The binder covers a surface of a bacterial HicB-like antitoxin domain where strands bearing aromatic and other uncharged side chains meet a helix, with acidic residues around the rim. The binder is a nanobody, numbered sequentially rather than by an antibody scheme. Every structure and binding effect here is computed, not measured.

Target sequence: MKQKVLNYTAVFQKEPDGGYTVFVPMLPGCVSYGEDLEEAKKMINEAIELYIESLSEHKEEIPTEENIFYSQININPSKLNTSYA

Starting nanobody: EVQLLESGGGEVQPGGSLRLSCAASGFTFSKYIMHWYRQAPGKQREWVSTITAGGTTFYAESVKGRFTISRDNAKNTLYLQMSSLRAEDTAVYYCARQAKRGAGPDVWGQGTLVTVKP

Modelled complex:
């Protein structure tokens, strides 16, 4: 039983033929798939658990996101000074 | 029957290049996330690269900039173009299919040996 919760950011990418790829930036190679967002979330949760168990079993350091923040930065294309816009 | 068959391994000098292929059969290749893994002698299998059905690619930090994963859905084939090879890249390279249900890969190839001479 853990004394504090590990938190990881998952990134969901909609696939052209339906469903979602989901990956965890802090855990390289931690990738799963689900037919909808709910299933993809369930699958990546299981994948993270297995990933962390493997790191622990092999005595590797478990990455954390304690000093990492994610935010969206909005860019107004009409303010861009480009000949491509 | 679902099968993955790797080829293209061999011996190469440091700084050299190789292209690995993985022929897929028995499933709709274009709908699956595919991976490359590798296993050096006496070490655990490690993730190398991933390509999604939509073509988005991911790489282990140790190979970023040197390896390129790609796929040809018309030929049911996964590729790994390796360049600037180093001694630490010596391993058996495995093609793997990501499970649609489950946390990780569900089908593995037999592997192809890549040896980078010291």
């Amino acid at each position: 039983m853990k004394q504090k919760v590990l938190n990881y950011t998952a990134v969901f990418q909609k696939e052209p033929d339906g469903g979602y790829t989901v990956f965890v930036p802090m855990l390289p190679g931690c990738v799963s798939y689900g037919e909808d967002l709910e299933e993809a979330k369930k699958m990546i949760n299981e994948a993270i658990e297995l990933y962390i168990e493997s790191l622990s079993e092999h005595k590797e350091e478990i990455p954390t996101e304690e000093n990492i923040f994610y935010s969206q930065i909005n860019i107004n294309p009409s303010k861009l000074n480009t000949s491509y816009a | 029957e679902v099968q993955l068959l790797e080829s293209g391994g061999g011996e190469v000098q440091p700084g050299g290049s190789l292209r690995l292929s993985c022929a897929a059969s028995g499933f709709t290749f274009s709908k699956y996330i595919m991976h490359w893994y590798r296993q050096a002698p006496g070490k655990q299998r490690e993730w190398v690269s991933t390509i999604t059905a939509g073509g988005t690619t991911f790489y282990a930090e140790s190979v970023k900039g040197r390896f390129t994963i790609s796929r040809d859905n018309a030929k049911n084939t996964l590729y790994l173009q390796m360049s600037s090879l180093r001694a630490e890249d010596t391993a058996v390279y495995y093609c793997a299919r990501q499970a649609k249900r489950g946390a990780g890969p569900d089908v593995w190839g037999q592997g192809t040996l890549v040896t980078v001479k010291p």

At the start, Ile33 in the binder's CDR1 rests against target Thr21 and Val31. In CDR2, Thr52 and Phe58 meet target Thr21 and Phe23 respectively, while Thr56 and the Gly54 backbone hydrogen-bond to target Gln13 and Glu15. CDR3 lays Lys100 on target Tyr33 and Ala103 on the helix. From the framework, Trp47 covers target Pro28 and Gly29, and Gln44 touches target His58. Each design is built on and compared with the reference, the best so far.

## Design 1: position 31

Lys31→Ile in CDR1 is predicted to be tolerated, with no gain. Neither side chain keeps a steady contact with the target, which probably explains why trading a charge for a hydrophobic group matters little.

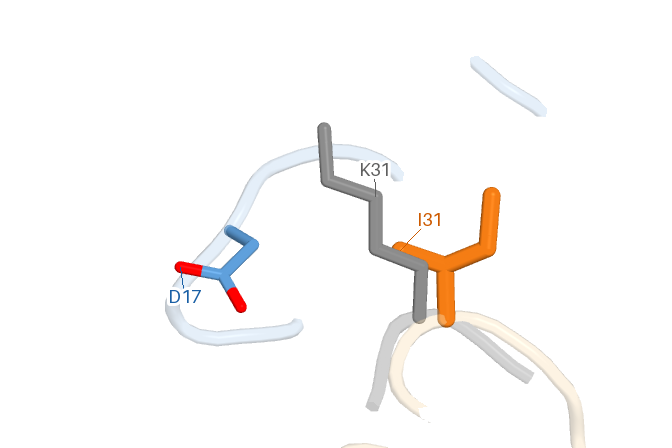
Lys31→Ile near target Asp17, with the old side chain gray, the new one orange and the target residue blue. These views use one predicted model apiece and draw its polar contacts as dashes; a bond that most other predictions lack is treated as absent in the text.

## Design 2: positions 58 and 104

Phe58→Leu with Gly104→Pro comes out level in the prediction. Leucine keeps the CDR2 contact with target Phe23, suggesting that an aromatic ring is not essential there. Proline gives CDR3 a new contact with target Leu50, but the pair brings no net benefit and is not kept.

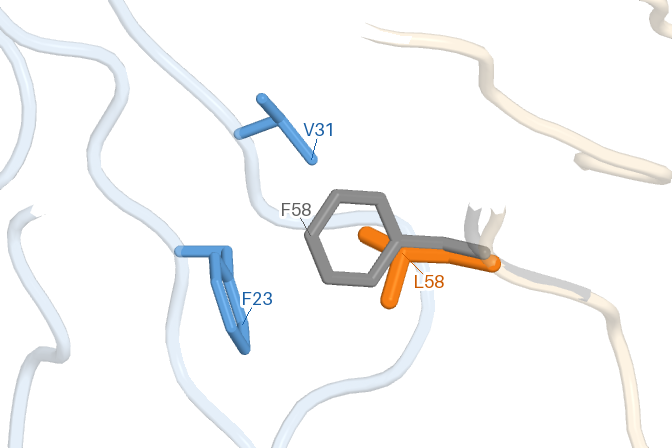
Phe58→Leu beside target Phe23 and Val31.

## Design 3: position 53

The calculation is indifferent to Ala53→His in CDR2. Alanine only grazes target Glu15, whereas histidine leans against target Tyr33. Reaching that ring is apparently not sufficient in itself.

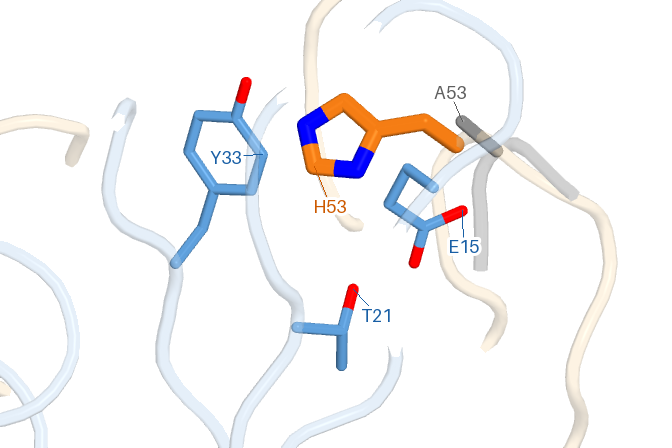
Ala53→His with target Glu15, Thr21 and Tyr33.

## Design 4: positions 52 and 103

Thr52→Asp with Ala103→Lys underperforms in silico. In the reference, Thr52 sits against target Thr21, and Ala103 against Glu46, Ala47 and Leu50 of the target helix. The altered nanobody cannot be placed reliably, so its contacts are unknown. Charges may be hard to accommodate at such close contacts, but neither substitution can be singled out.

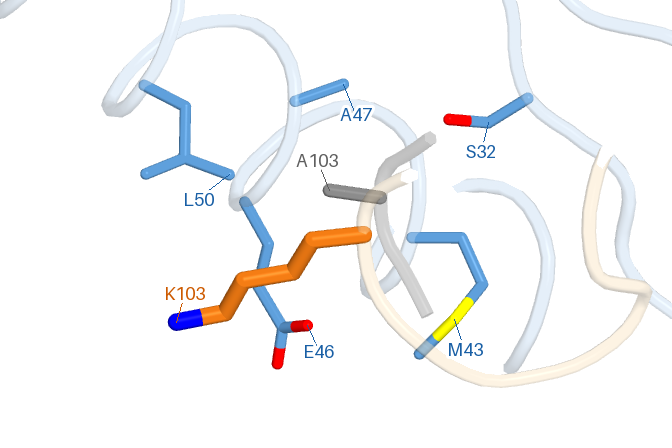
Ala103→Lys with target Ser32, Met43, Glu46, Ala47 and Leu50.

## Design 5: position 54

Gly54→Pro in CDR2 leaves predicted binding about the same. The glycine backbone hydrogen-bonds to target Glu15; proline, which has no amide hydrogen, rests against that residue instead. One contact may compensate for the other.

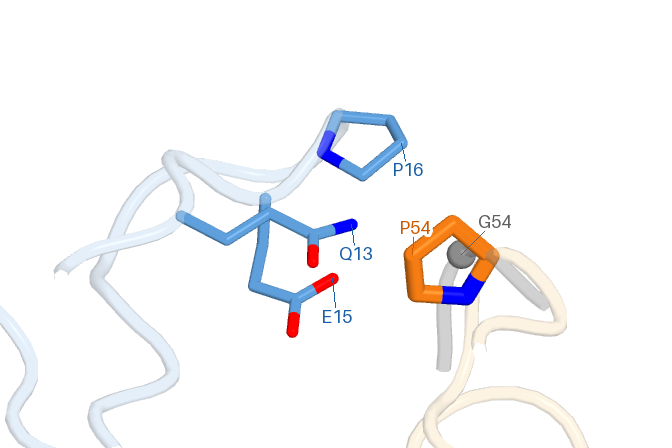
Gly54→Pro next to target Gln13, Glu15 and Pro16.

## Design 6: position 100

Lys100→Tyr in CDR3 is neither favored nor disfavored by the calculation. Both side chains lie against target Tyr33, where an aromatic ring seems to serve about as well as lysine's hydrocarbon stem.

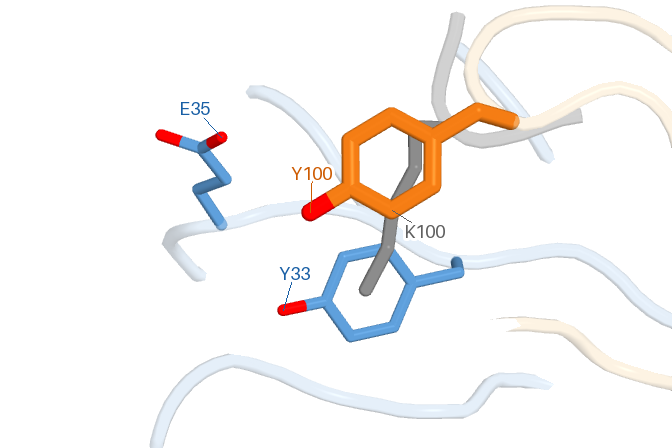
Lys100→Tyr beside target Tyr33 and Glu35.

## Design 7: position 102

Gly102→Ser in CDR3 is predicted to be tolerated. Like glycine, serine only brushes target Ser32 and Met43, and its hydroxyl gains no steady partner on the target. The starting nanobody remains the reference.

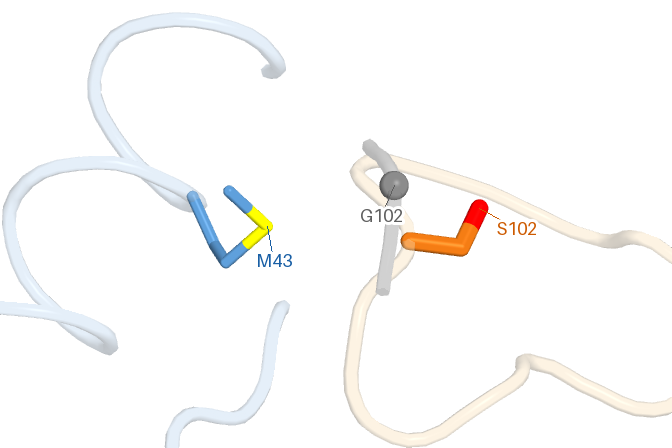
Gly102→Ser near target Met43.

## Design 8: position 53

Ala53→Ile is predicted to boost binding greatly. Where alanine hardly reaches target Glu15, isoleucine fits against both Glu15 and Tyr33. Its branched hydrocarbon plausibly fills the space between the glutamate stem and the aromatic ring. Elsewhere, binder Lys100 gains a salt bridge to target Asp17 and binder Gln44 a hydrogen bond to target Glu60, hinting that the whole nanobody seats better. This design becomes the reference.

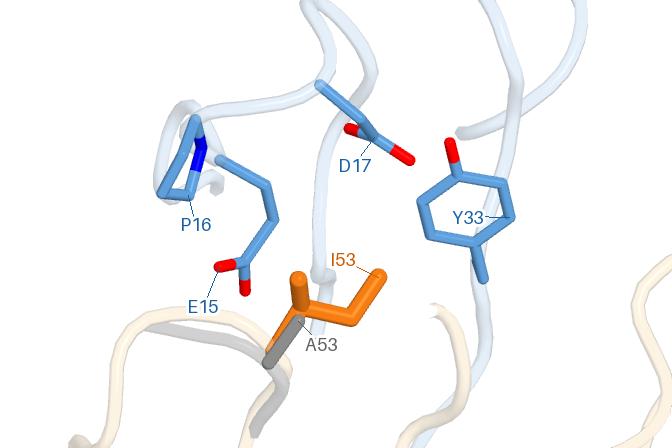
Ala53→Ile among target Glu15, Pro16, Asp17 and Tyr33.

## Design 9: position 101

Arg101→His in CDR3 comes out ahead in the prediction. Arginine holds no lasting contact despite the acidic residues nearby, while histidine lies against target Glu35 and hydrogen-bonds to target Glu39. A compact polar ring appears to suit this spot better than a long, flexible cation. His101 joins Ile53 in the reference.

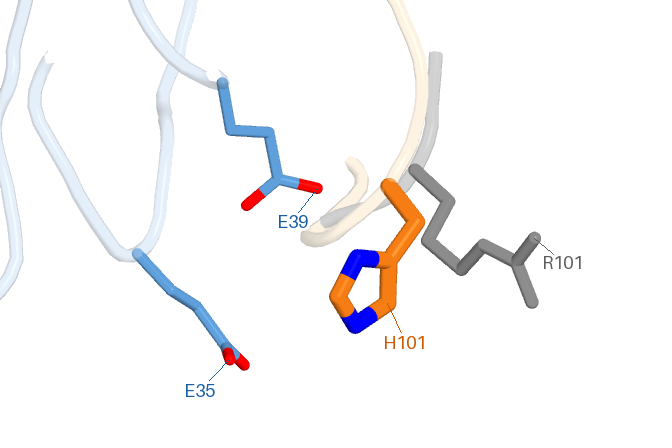
Arg101→His beside target Glu35 and Glu39.

## Design 10: position 53

Ile53→Arg is strongly disfavored by the calculation. Arginine still touches target Glu15 and Tyr33, and even adds a salt bridge to Asp17 and a hydrogen bond to Tyr33, though binder His101 loses its contact with target Glu35. These contacts alone do not explain so large a drop. Stripping water from the charged group may cost more than its new bonds repay. Ile53 stays.

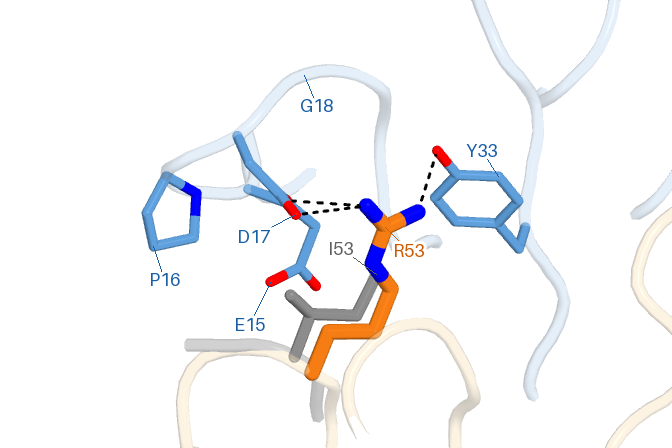
Ile53→Arg with target Glu15, Asp17 and Tyr33 and their neighbors.

## Design 11: positions 33 and 103

Ile33→Leu with Ala103→Pro outperforms the reference in silico. Leucine touches target Thr21 and Tyr33, as isoleucine does in the reference. Proline retains alanine's backbone hydrogen bond to target Ser32 and its contacts with Glu46 and Ala47, and also reaches Leu50, which alanine by now does not. Binder His35 loses contact with target Val31. Proline may cover the helix more fully and stiffen CDR3, but the gain belongs to the pair, and both are carried forward.

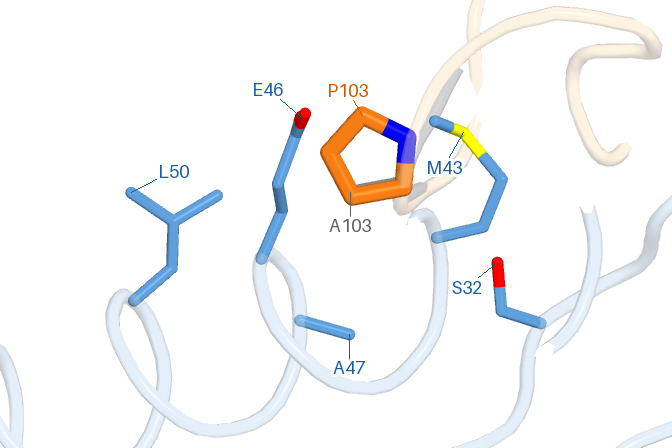
Ala103→Pro with target Ser32, Met43, Glu46, Ala47 and Leu50.

## Design 12: positions 33 and 103

Leu33→Glu with Pro103→Val is predicted to be severely damaging. Glutamate hydrogen-bonds to target Thr21 but gives up leucine's nonpolar contacts with Thr21 and Tyr33. Valine covers the same helix residues as proline, yet the backbone hydrogen bond to target Ser32 disappears. Either a charge on the strand surface or a shifted CDR3 could be responsible, and neither substitution is kept.

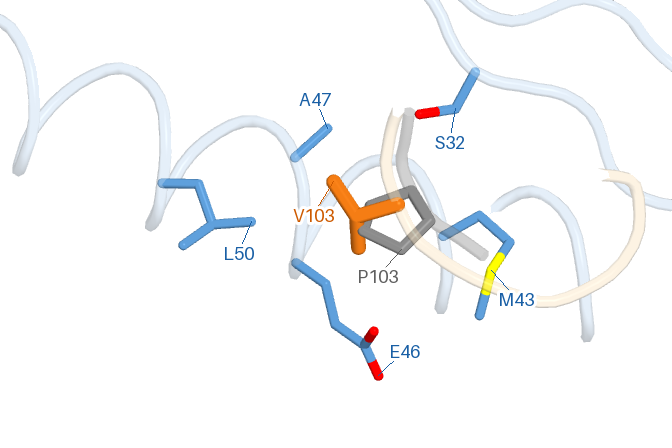
Pro103→Val with target Ser32, Met43, Glu46, Ala47 and Leu50.

## Design 13: positions 52 and 56

Thr52→Asp with Thr56→Asp comes out far behind in the prediction. Binder Asp52 still meets target Thr21 but also presses against the like-charged Glu15. Binder Asp56 keeps the hydrogen bond to target Gln13 while losing threonine's close fit against it. Repulsion is a likely contributor, consistent with design 4, although Asp52 is never tested alone. Both threonines stay.

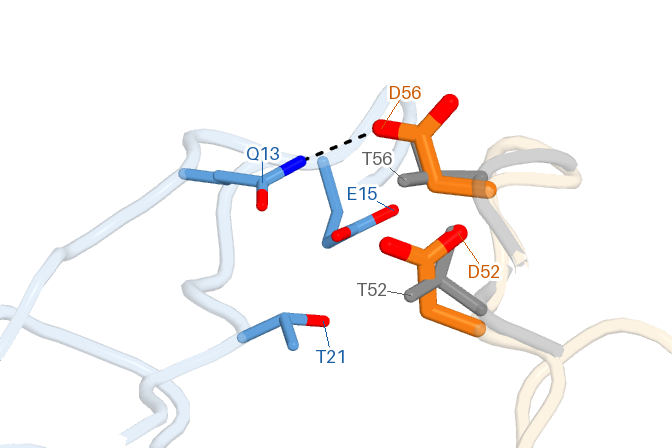
Thr52→Asp and Thr56→Asp near target Gln13, Glu15 and Thr21.

## Design 14: positions 100 and 104

Together, Lys100→Ser and Gly104→Arg are predicted to diminish binding sharply. Serine still touches target Tyr33 but cannot form the salt bridge to Asp17, while arginine adds a contact with target Leu50. Binder Leu33 shifts from target Thr21 to Val31, and binder Thr56 and His101 no longer nestle against target Gln13 and Glu35. The missing salt bridge, the added bulk or both may unsettle the interface. The reference is unchanged.

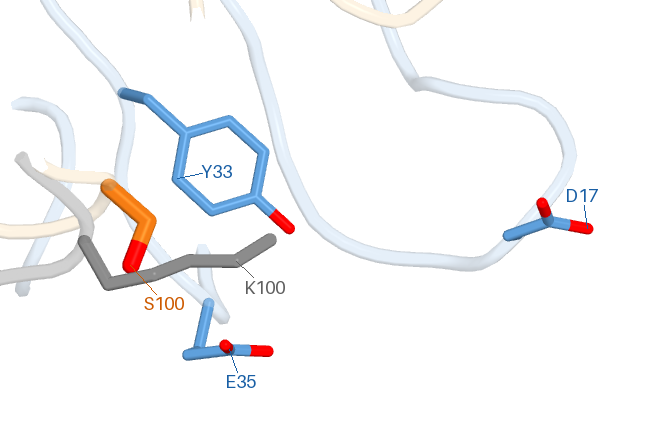
Lys100→Ser with target Asp17, Tyr33 and Glu35.

## Design 15: position 102

Gly102→Ser, now made on the current reference, underperforms by a wide margin in silico. Both residues again only skim target Ser32 and Met43. The differences lie elsewhere: binder Gln98 gains a hydrogen bond to the backbone of target Val31, binder Leu33 leaves target Thr21 and Tyr33, and binder Gln44 loses its hydrogen bond to target His58. Since design 7 tolerates the same substitution, the intervening changes may leave CDR3 less able to adjust. Gly102 stays.

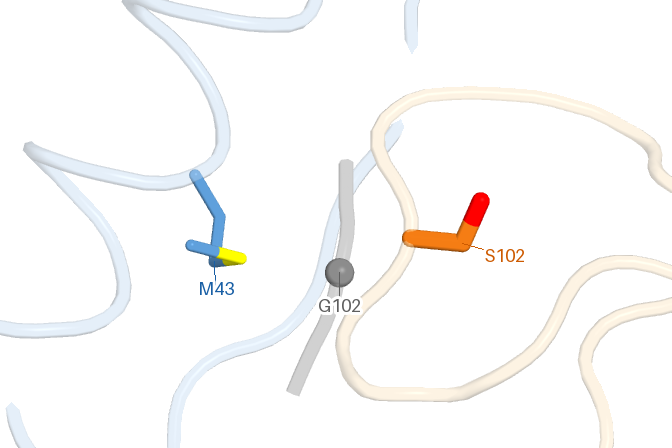
Gly102→Ser beside target Met43.

## Design 16: position 102

The calculation heavily disfavors Gly102→Ala. Alanine retains only the faint contact with target Ser32. Binder Gln98, Leu33 and Gln44 change as in design 15, and a new salt bridge from binder Lys100 to target Glu35 does not compensate. That a methyl group is enough suggests that this version of the loop needs glycine's small size or backbone freedom.

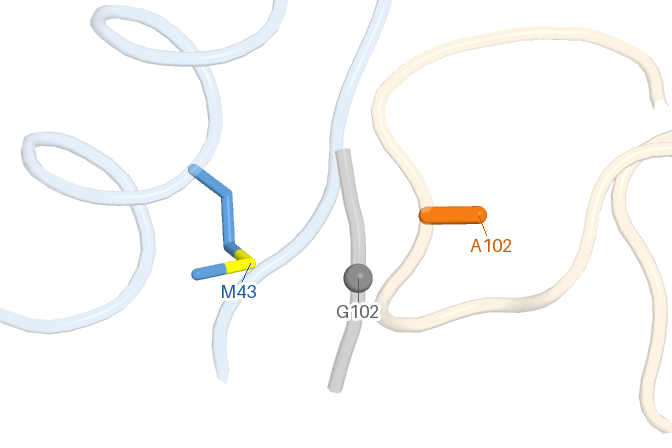
Gly102→Ala beside target Met43.

## The resulting nanobody

Design 11 is the best overall. It carries Ile33→Leu, Ala53→Ile, Arg101→His and Ala103→Pro, and comes out far ahead of the start in the prediction, with a confidently modelled interface.

Final sequence: EVQLLESGGGEVQPGGSLRLSCAASGFTFSKYLMHWYRQAPGKQREWVSTITIGGTTFYAESVKGRFTISRDNAKNTLYLQMSSLRAEDTAVYYCARQAKHGPGPDVWGQGTLVTVKP

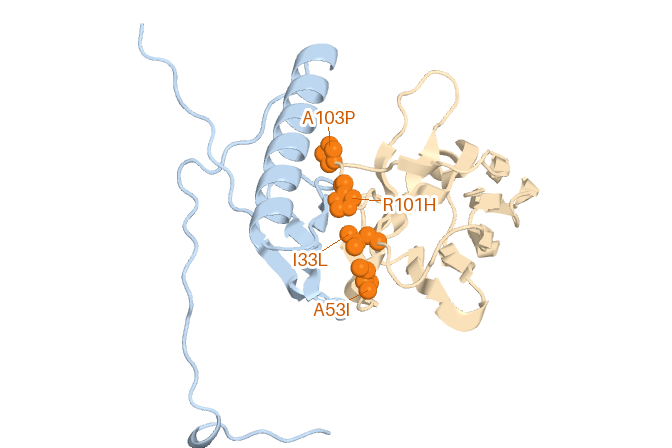
The final complex, with the target pale blue, the binder pale orange and the side chains that differ from the start as orange spheres.

The predictions favor a binder that surrounds target Tyr33 with nonpolar surface. The clearest gain is a branched hydrophobic side chain at binder position 53, where histidine adds nothing over alanine and arginine falls far short of isoleucine. Binder Leu33 and Lys100 touch the same ring, and the lysine also pairs with target Asp17. In CDR3, the calculation prefers histidine at 101 for target Glu35 and Glu39, glycine at 102, and proline at 103 against the helix, the last supported only together with Leu33.

Binder Thr52, Gly54, Thr56 and Phe58 hold the strands from target Gln13 to Phe23, with some latitude at 54 and 58 in the starting nanobody. Framework Gln44 and Trp47 add contacts whose importance is untested. The predictions disfavor designs with acidic residues at binder positions 33, 52 and 56, lysine at 103, or serine at 100 with arginine at 104, though all these come from paired substitutions. They also weigh against adding even a small side chain at 102 once the other favored residues are in place.